Student: What is the starting design, and how does it sit on its target?

Tutor: It is a nanobody modelled against a bacterial type II toxin of the RelE/ParE family.

The target sequence is: MAWTTDYTDTALKQLRGLDKQSAKRILDFMDERVSGRDDPRAAGKALTGPLGGLWRYRVGDFRVICDIQDGALRVLVLQLGNRRDIYR

The starting nanobody is: QVQLQESGGGLVQPGGSLRLSCAASGSPLSKYKNGWYRQDPGKGRELVALILTGGGTIYAGSVKGRFTISRDNAKNTVYLEMSSLKPEDTAVYYCNADPSGGLGGSDGFWGQGTQVTVSS

In silico complex, binder last:
Amino acid sequence: MAWTTDYTDTALKQLRGLDKQSAKRILDFMDERVSGRDDPRAAGKALTGPLGGLWRYRVGDFRVICDIQDGALRVLVLQLGNRRDIYR
Amino acid sequence: QVQLQESGGGLVQPGGSLRLSCAASGSPLSKYKNGWYRQDPGKGRELVALILTGGGTIYAGSVKGRFTISRDNAKNTVYLEMSSLKPEDTAVYYCNADPSGGLGGSDGFWGQGTQVTVSS
């Protein structure tokens, strides 16, 4: 059973705005540690409060906010960015 | 160094399908993030689809559900299956092999492009 990763247009725009090394780290993390694994919740942490129901991965100083869609076996990246910018 | 050659473009009616191929030589495509970009005259290249080194795929919102990227490592070839084509998909399509994380359409190695025209 293999999970897939997908990105919103917002998340893709955010990736395009990062330096190439940071973008590569995030893409590789999602590709290696999330996509193709049996449990997308083996890494990361559930968010609470206003963002309750969403999932966060940490990649260095960056945060990747996702919707884990169990019915579709899909992790949808909603947004990402430096921790200072991600919660605006 | 990797050399890329696209094929499969052409003229198709709205709603039609095409399969683009990108054959590589000089280096295995599996070492790169591979992608398809498209370009209208006078504009920059826009991302259409990516396949990552680990096999994960990414699609621009405008093509999700209609286009599928795949890679055959044994043939060192990446494909773009296009269906439900629209006039706005008309563009030159370029194949890319890029070791970086860039999405701006200027990094890595590029093919010469193949024209896709969707017109009645």
């Amino acid at each position: 059973m293999a999970w897939t990763t997908d990105y919103t247009d917002t998340a893709l725009k955010q990736l395009r705005g990062l330096d190439k090394q940071s973008a590569k780290r995030i893409l590789d993390f999602m590709d290696e540690r999330v996509s193709g694994r049996d449990d997308p919740r083996a890494a990361g942490k559930a968010l609470t409060g206003p963002l309750g129901g969403l999932w966060r991965y940490r990649v260095g100083d960056f945060r990747v906010i996702c919707d884990i869609q169990d019915g579709a076996l899909r992790v949808l990246v909603l947004q990402l960015g430096n921790r200072r910018d991600i919660y605006r | 160094q990797v050399q890329l050659q696209e094929s499969g473009g052409g003229l198709v009616q709205p709603g039609g399908s095409l399969r683009l191929s990108c054959a590589a030589s000089g280096s295995p495509l599996s070492k790169y993030k591979n992608g398809w970009y498209r370009q209208d005259p006078g504009k920059g290249r826009e991302l259409v689809a990516l396949i990552l080194t680990g096999g994960g795929t990414i699609y621009a919102g405008s093509v999700k559900g209609r286009f599928t990227i795949s890679r055959d490592n044994a043939k060192n070839t990446v494909y773009l299956e296009m269906s439900s084509l629209k006039p706005e998909d008309t563009a030159v399509y370029y194949c890319n092999a890029d070791p970086s994380g860039g999405l701006g359409g200027s990094d890595g190695f590029w093919g010469q492009g193949t024209q896709v025209t969707v017109s009645s």

Numbering runs sequentially along each chain, without an antibody scheme. In CDR2, binder L52 rests against the target's helical D31, the backbones of G54 and G56 hydrogen-bond to that aspartate, and I58 lies against target Y7 and L12. In the framework, G61's backbone bonds to target D9, while K64 forms a salt bridge with target D6 and bonds to the backbone of Y7 on the same strand. In CDR3, L103 meets target L15 and R16, and S100 and D107 meet target K20, D107 through a salt bridge.

All structures and outcomes here are computed predictions, untested by experiment. Each candidate is compared with the reference, the best design so far.

Student: What happens with K33->Q in the binder's CDR1?

Tutor: That candidate is far inferior by the score. K33 has no steady contact with the target, yet with glutamine there is no reliable pose. The contacts do not explain the loss.

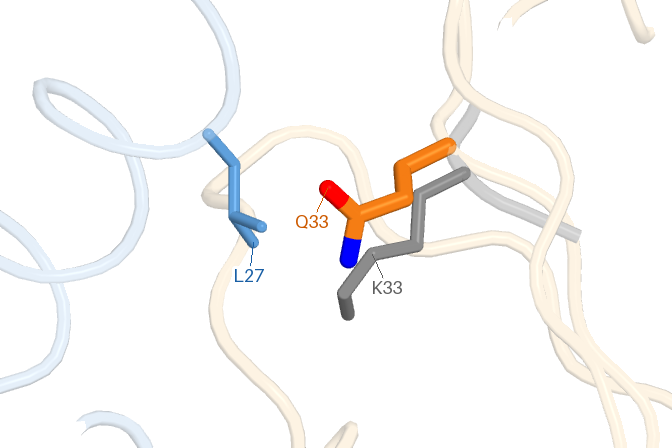
K33->Q near target L27, with the old side chain gray, the new one orange and the target's residues blue. Here and below, any dashes link polar atoms that lie close in one sampled model; the discussion ignores those that don't recur across predictions.

Student: And G102->K in CDR3?

Tutor: It is also far inferior. Glycine only grazes target K20, and the lysine variant cannot be placed with confidence. A long side chain may crowd the loop, and its positive charge would sit near the target's lysines.

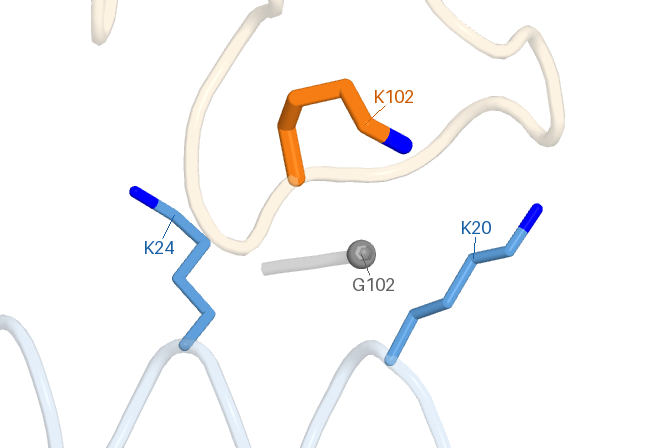
G102->K laid onto the earlier design's pose, with target K20 and K24.

Student: What does K33->Y do?

Tutor: It is superior by the score and becomes the reference. Where lysine made no lasting contact, tyrosine lies against target L27 and D28 and hydrogen-bonds to D28. Its ring suits the leucine and its hydroxyl the carboxylate. Binder L52 also reaches L27 now, although D107 no longer packs against target K20.

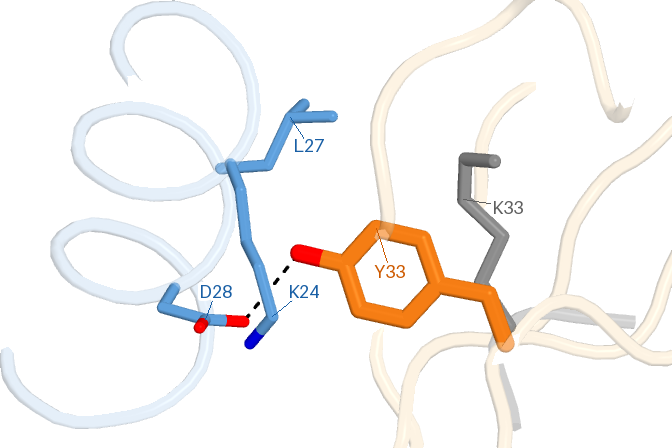
K33->Y with target K24, L27 and D28.

Student: How does D107->N in CDR3 compare?

Tutor: It is far inferior. Aspartate forms a salt bridge with target K20, whereas asparagine gives no dependable pose. Since the two are nearly the same shape, the negative charge is probably what matters.

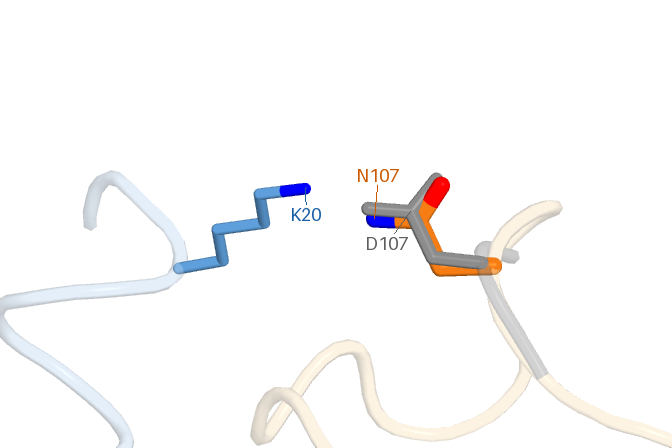
D107->N with target K20.

Student: What about G54->N in CDR2?

Tutor: By the score, it falls far below the reference. G54 bonds to target D31 through its backbone, and with asparagine the pose becomes uncertain. The loop may rely on a backbone shape that glycine adopts most easily.

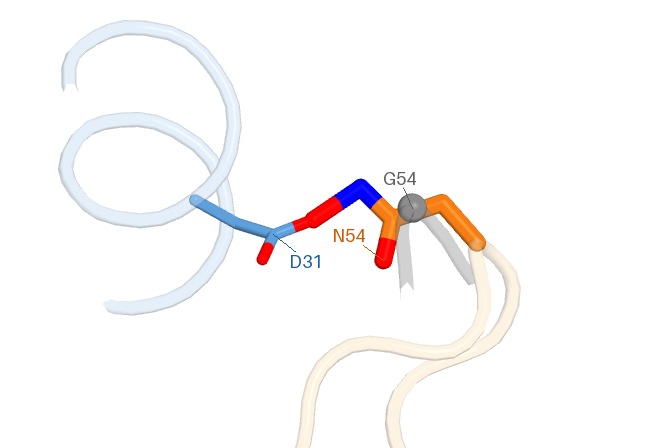
G54->N with target D31.

Student: How does the CDR3 pair P99->N/L103->I fare?

Tutor: It is superior, and both substitutions join Y33 in the reference. Position 99 only brushes target K24, before and after. I103 keeps leucine's contacts with target L15 and R16 but drops the one with L12. Binder D107 regains its packing against target K20, while S106 loses a hydrogen bond to it. Replacing proline or moving the side chain's branch point could help the loop settle, but neither can be credited alone.

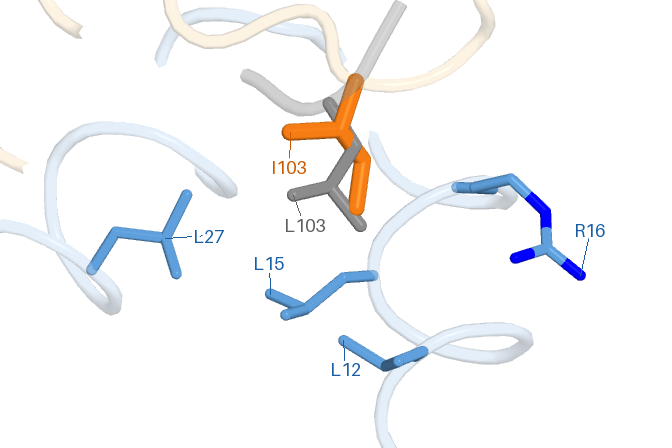
L103->I with target L12, L15, R16 and L27.

Student: What comes of G101->L, in the same loop?

Tutor: The candidate is far inferior by the score. Glycine skims target K20, A23, K24 and L27, and leucine leaves no trustworthy pose. The loop seems to pass too close to the helix to fit a large side chain here.

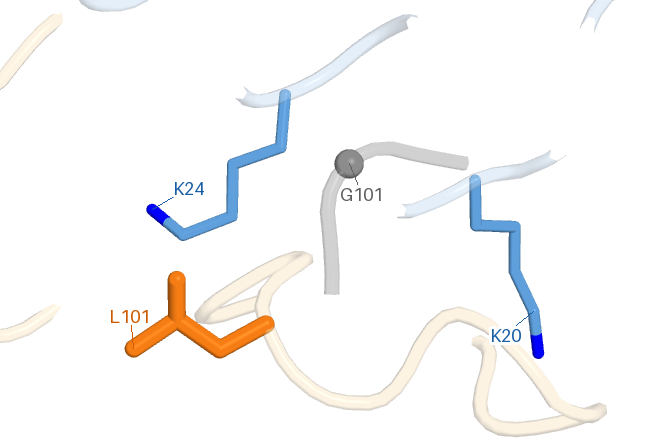
G101->L laid onto the earlier design's pose, with target K20 and K24.

Student: And I103->Y?

Tutor: That one is far inferior too. Tyrosine retains isoleucine's contacts with target L15 and R16 and adds L27, so the contacts alone do not account for the drop. Perhaps a broad, rigid ring fits this spot less comfortably than a compact aliphatic group.

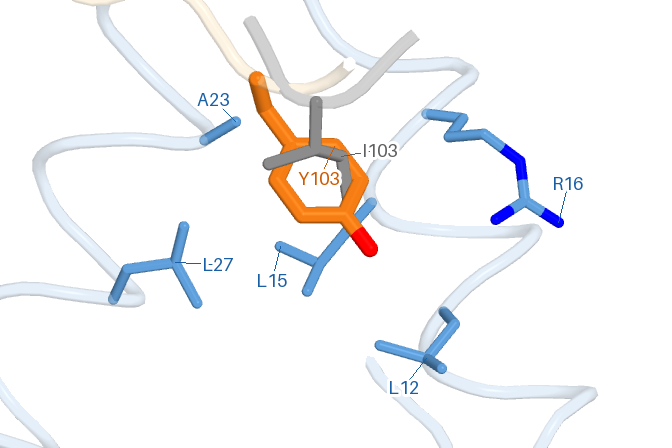
I103->Y with target L12, L15, R16, A23 and L27.

Student: What is the outcome of S100->D in CDR3?

Tutor: It is inferior by the score. Serine lightly touches target K20, Q21 and K24, and aspartate just as lightly touches the two lysines. No salt bridge forms, so the carboxylate may give up some surrounding water without gaining a partner.

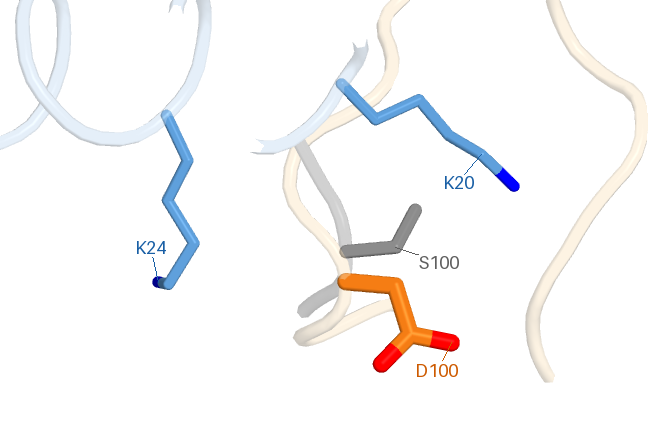
S100->D with target K20 and K24.

Student: How about G54->H?

Tutor: It comes out inferior. Histidine keeps the backbone bond to target D31, adds another hydrogen bond to it, and rests against D31 and E32. Asparagine also lost ground here, which suggests that glycine's conformational freedom is worth more than these additions.

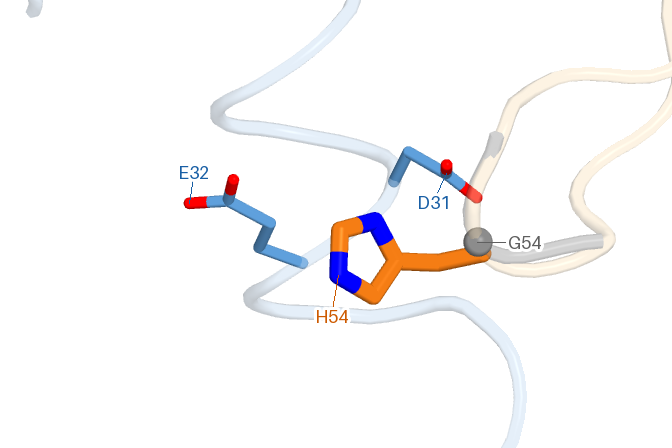
G54->H with target D31 and E32.

Student: What does L52->A do in CDR2?

Tutor: It makes the design far inferior. Leucine spans target L27 and D31, while alanine reaches only D31. Binder Y33 also stops packing against target D28 and gains a bond to its backbone. The shorter side chain probably leaves a hydrophobic gap over L27.

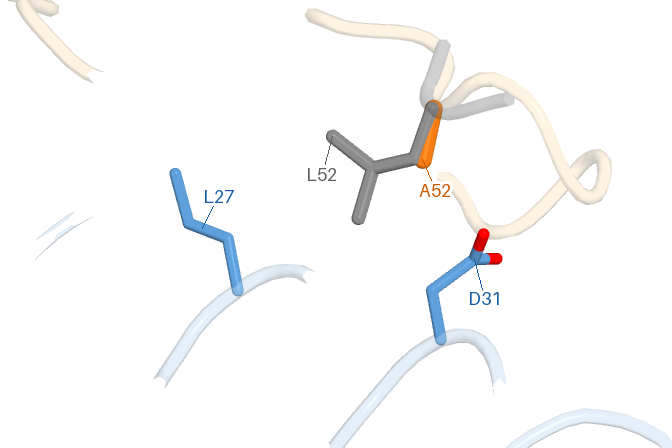
L52->A with target L27 and D31.

Student: And G56->S, further along CDR2?

Tutor: This candidate is superior by the score, so S56 is carried forward. Serine preserves glycine's backbone bond to target D31, adds a second hydrogen bond and nestles against that residue. Binder Y33 loses its packing on target D28. A small hydroxyl suits a carboxylate, and it may strengthen the predicted binding without disturbing the loop.

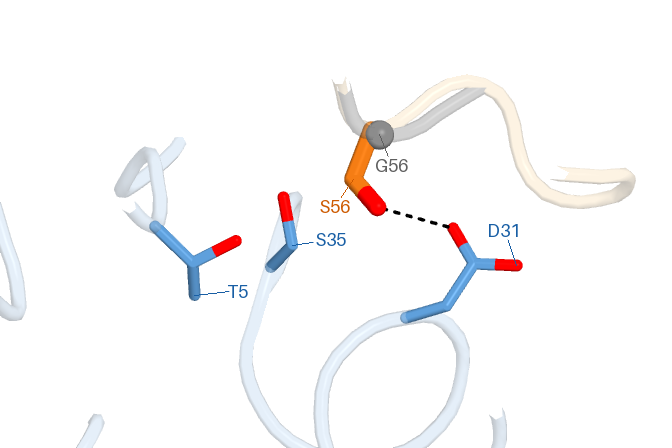
G56->S with target T5, D31 and S35.

Student: What happens with L52->A/I103->E?

Tutor: The pair is far inferior. In the reference, L52 covers target L27 and D31, and I103 covers L15 and R16; the variant has no credible pose. L52->A was already costly alone, so glutamate's share is unclear. It could in principle pair with R16, but it would also bring a charge beside hydrophobic L15.

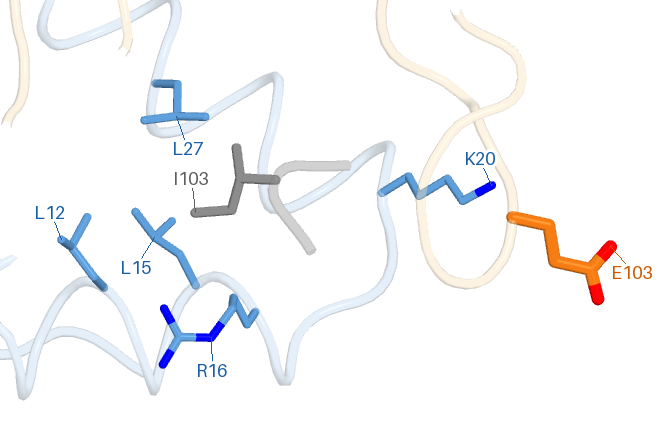
I103->E laid onto the earlier design's pose, with target L12, L15, R16, K20 and L27.

Student: Where does Y33->T stand?

Tutor: It is about level by the score, and the reference keeps tyrosine. Y33 lies against target L27 and bonds to D28, whereas threonine makes no steady contact. Those interactions therefore look dispensable in this background. Simply removing lysine is not a full explanation for the earlier gain either, because glutamine did so badly. The contacts leave this position unexplained.

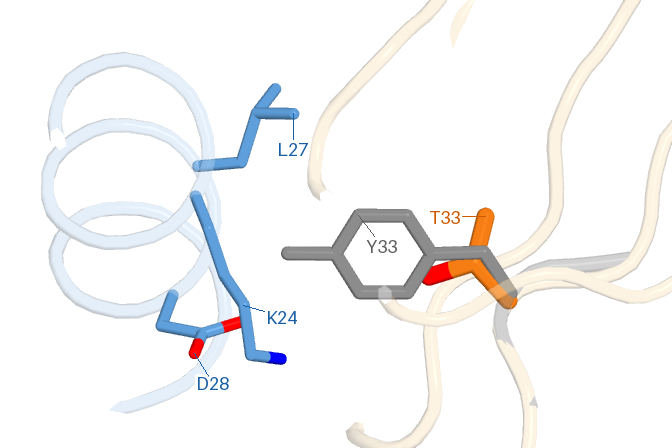
Y33->T with target K24, L27 and D28.

Student: What about G101->E?

Tutor: It is far inferior to the reference. Glycine's light touches along target K20, A23, K24 and L27 give way to packing against K20, with no salt bridge. Both a hydrophobic and an acidic replacement fare badly, which points to limited room or a need for glycine's flexibility.

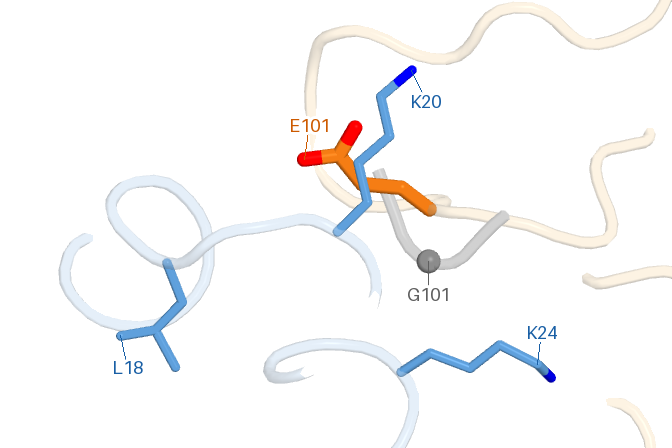
G101->E with target L18, K20 and K24.

Student: How does T53->R/G102->M, in CDR2 and CDR3, perform?

Tutor: By the score it is far inferior. T53 hardly touches target D31; arginine forms a salt bridge with target D28 but also comes near the like-charged K24. M102 presses against target K20, which glycine only grazed, and binder D107 loses its packing there. Charge repulsion or crowding could be responsible. The effects cannot be separated, though trouble with bulk at 102 would fit the lysine result.

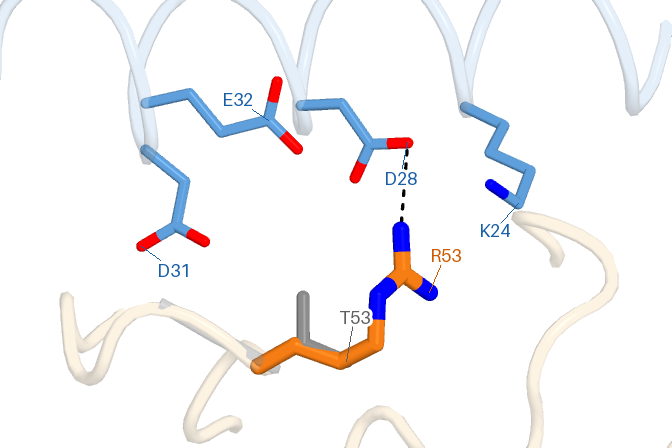
T53->R with target K24, D28, D31 and E32.

Student: And N99->Y in CDR3?

Tutor: The result is inferior. Either side chain makes only glancing contact with target K24. Elsewhere, binder I103 gains contact with target L12 and S106 bonds to target K20, so the contacts offer no clear reason for the decline. The ring may affect the loop's own shape.

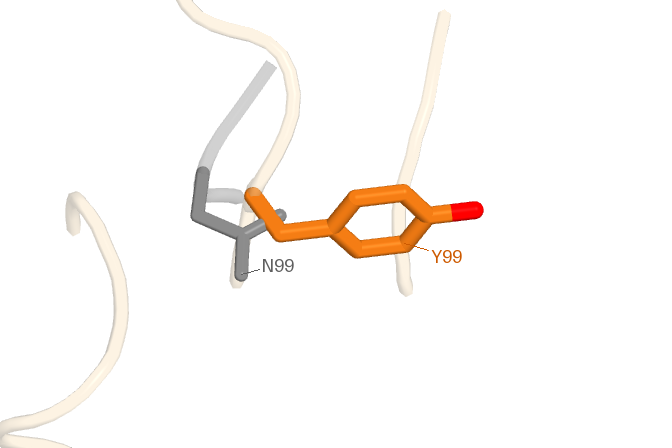
N99->Y, with no target residue close enough to be drawn.

Student: What does I58->M/S100->E give?

Tutor: It gives a candidate inferior by the score. Methionine in CDR2 meets target Y7 and L12, as isoleucine does. Glutamate turns serine's faint contacts into a salt bridge with target K20, yet the pair still loses. Methionine's flexibility may cost something, or an acid may be unwelcome at 100, as aspartate suggested. Neither substitution is isolated.

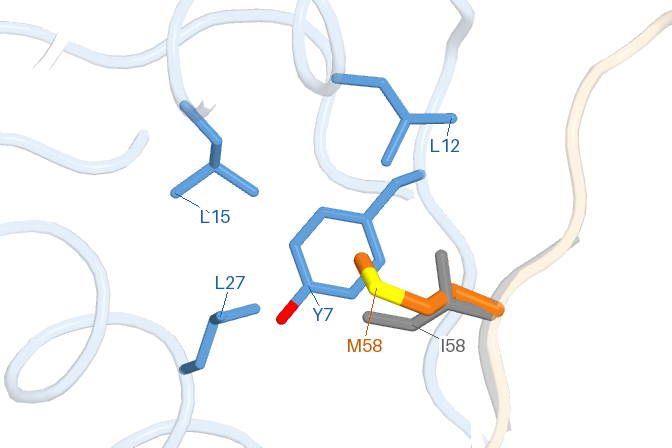
I58->M with target Y7, L12, L15 and L27.

Student: How does T57->K/I58->Y in CDR2 turn out?

Tutor: It is far inferior. Position 57 scarcely touches target T5 with either residue. Y58 keeps isoleucine's contact with target Y7 but loses L12. Binder S56 gains a bond to target S35, while binder K64 comes close to the like-charged target R74. Poorer hydrophobic fit and repulsion are plausible causes, though the blame cannot be divided between the substitutions.

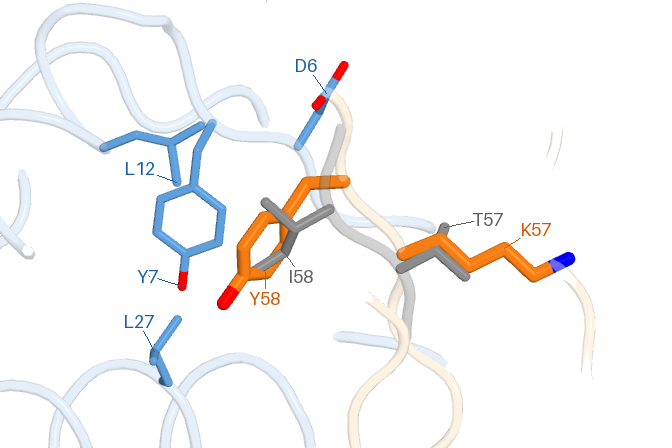
T57->K/I58->Y with target D6, Y7, L12 and L27.

Student: Which design is best overall?

Tutor: The one carrying K33->Y/G56->S/P99->N/L103->I. It is far superior to the start by the score, and its interface is predicted with confidence.

Its sequence is: QVQLQESGGGLVQPGGSLRLSCAASGSPLSKYYNGWYRQDPGKGRELVALILTGGSTIYAGSVKGRFTISRDNAKNTVYLEMSSLKPEDTAVYYCNADNSGGIGGSDGFWGQGTQVTVSS

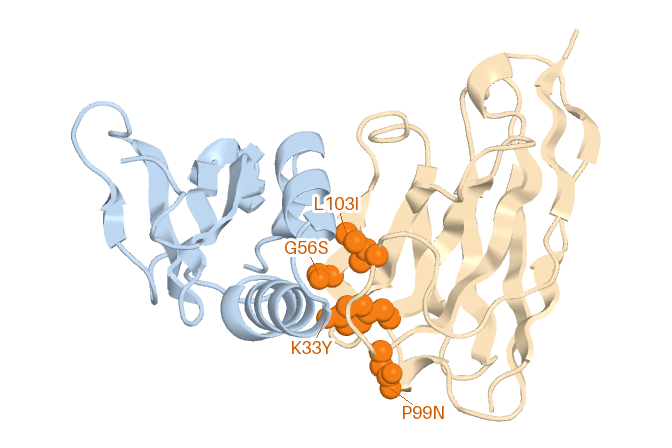
The whole final complex, with the target pale blue, the binder pale orange and the side chains that differ from the start as orange spheres.

Student: So what does this target want from a binder?

Tutor: The predictions favor hydrogen bonds gathered around target D31, supplied by the backbones of binder G54, G55 and S56 and by the small hydroxyl of S56. They also favor aliphatic side chains on the hydrophobic surface: binder L52 against target L27, I58 against Y7 and L12, and I103 against L15 and R16.

Charge pairs flank that surface. An acid at binder 107 for target K20 looks important. Framework K64 with target D6 and Y7, and G61 with target D9, persist in the final design, though neither position is varied. At binder 33, tyrosine reaches target L27 and D28, but threonine does about as well.

The predictions argue against replacing the binder's glycines at 54, 101 and 102 with larger residues, shortening L52 or neutralizing D107. They also disfavor tyrosine at 99 or 103 and aspartate at 100, and, on paired evidence only, changes at 58. An added contact or salt bridge is often not enough, and the favored side chains appear to be those that fit the space the loops already allow.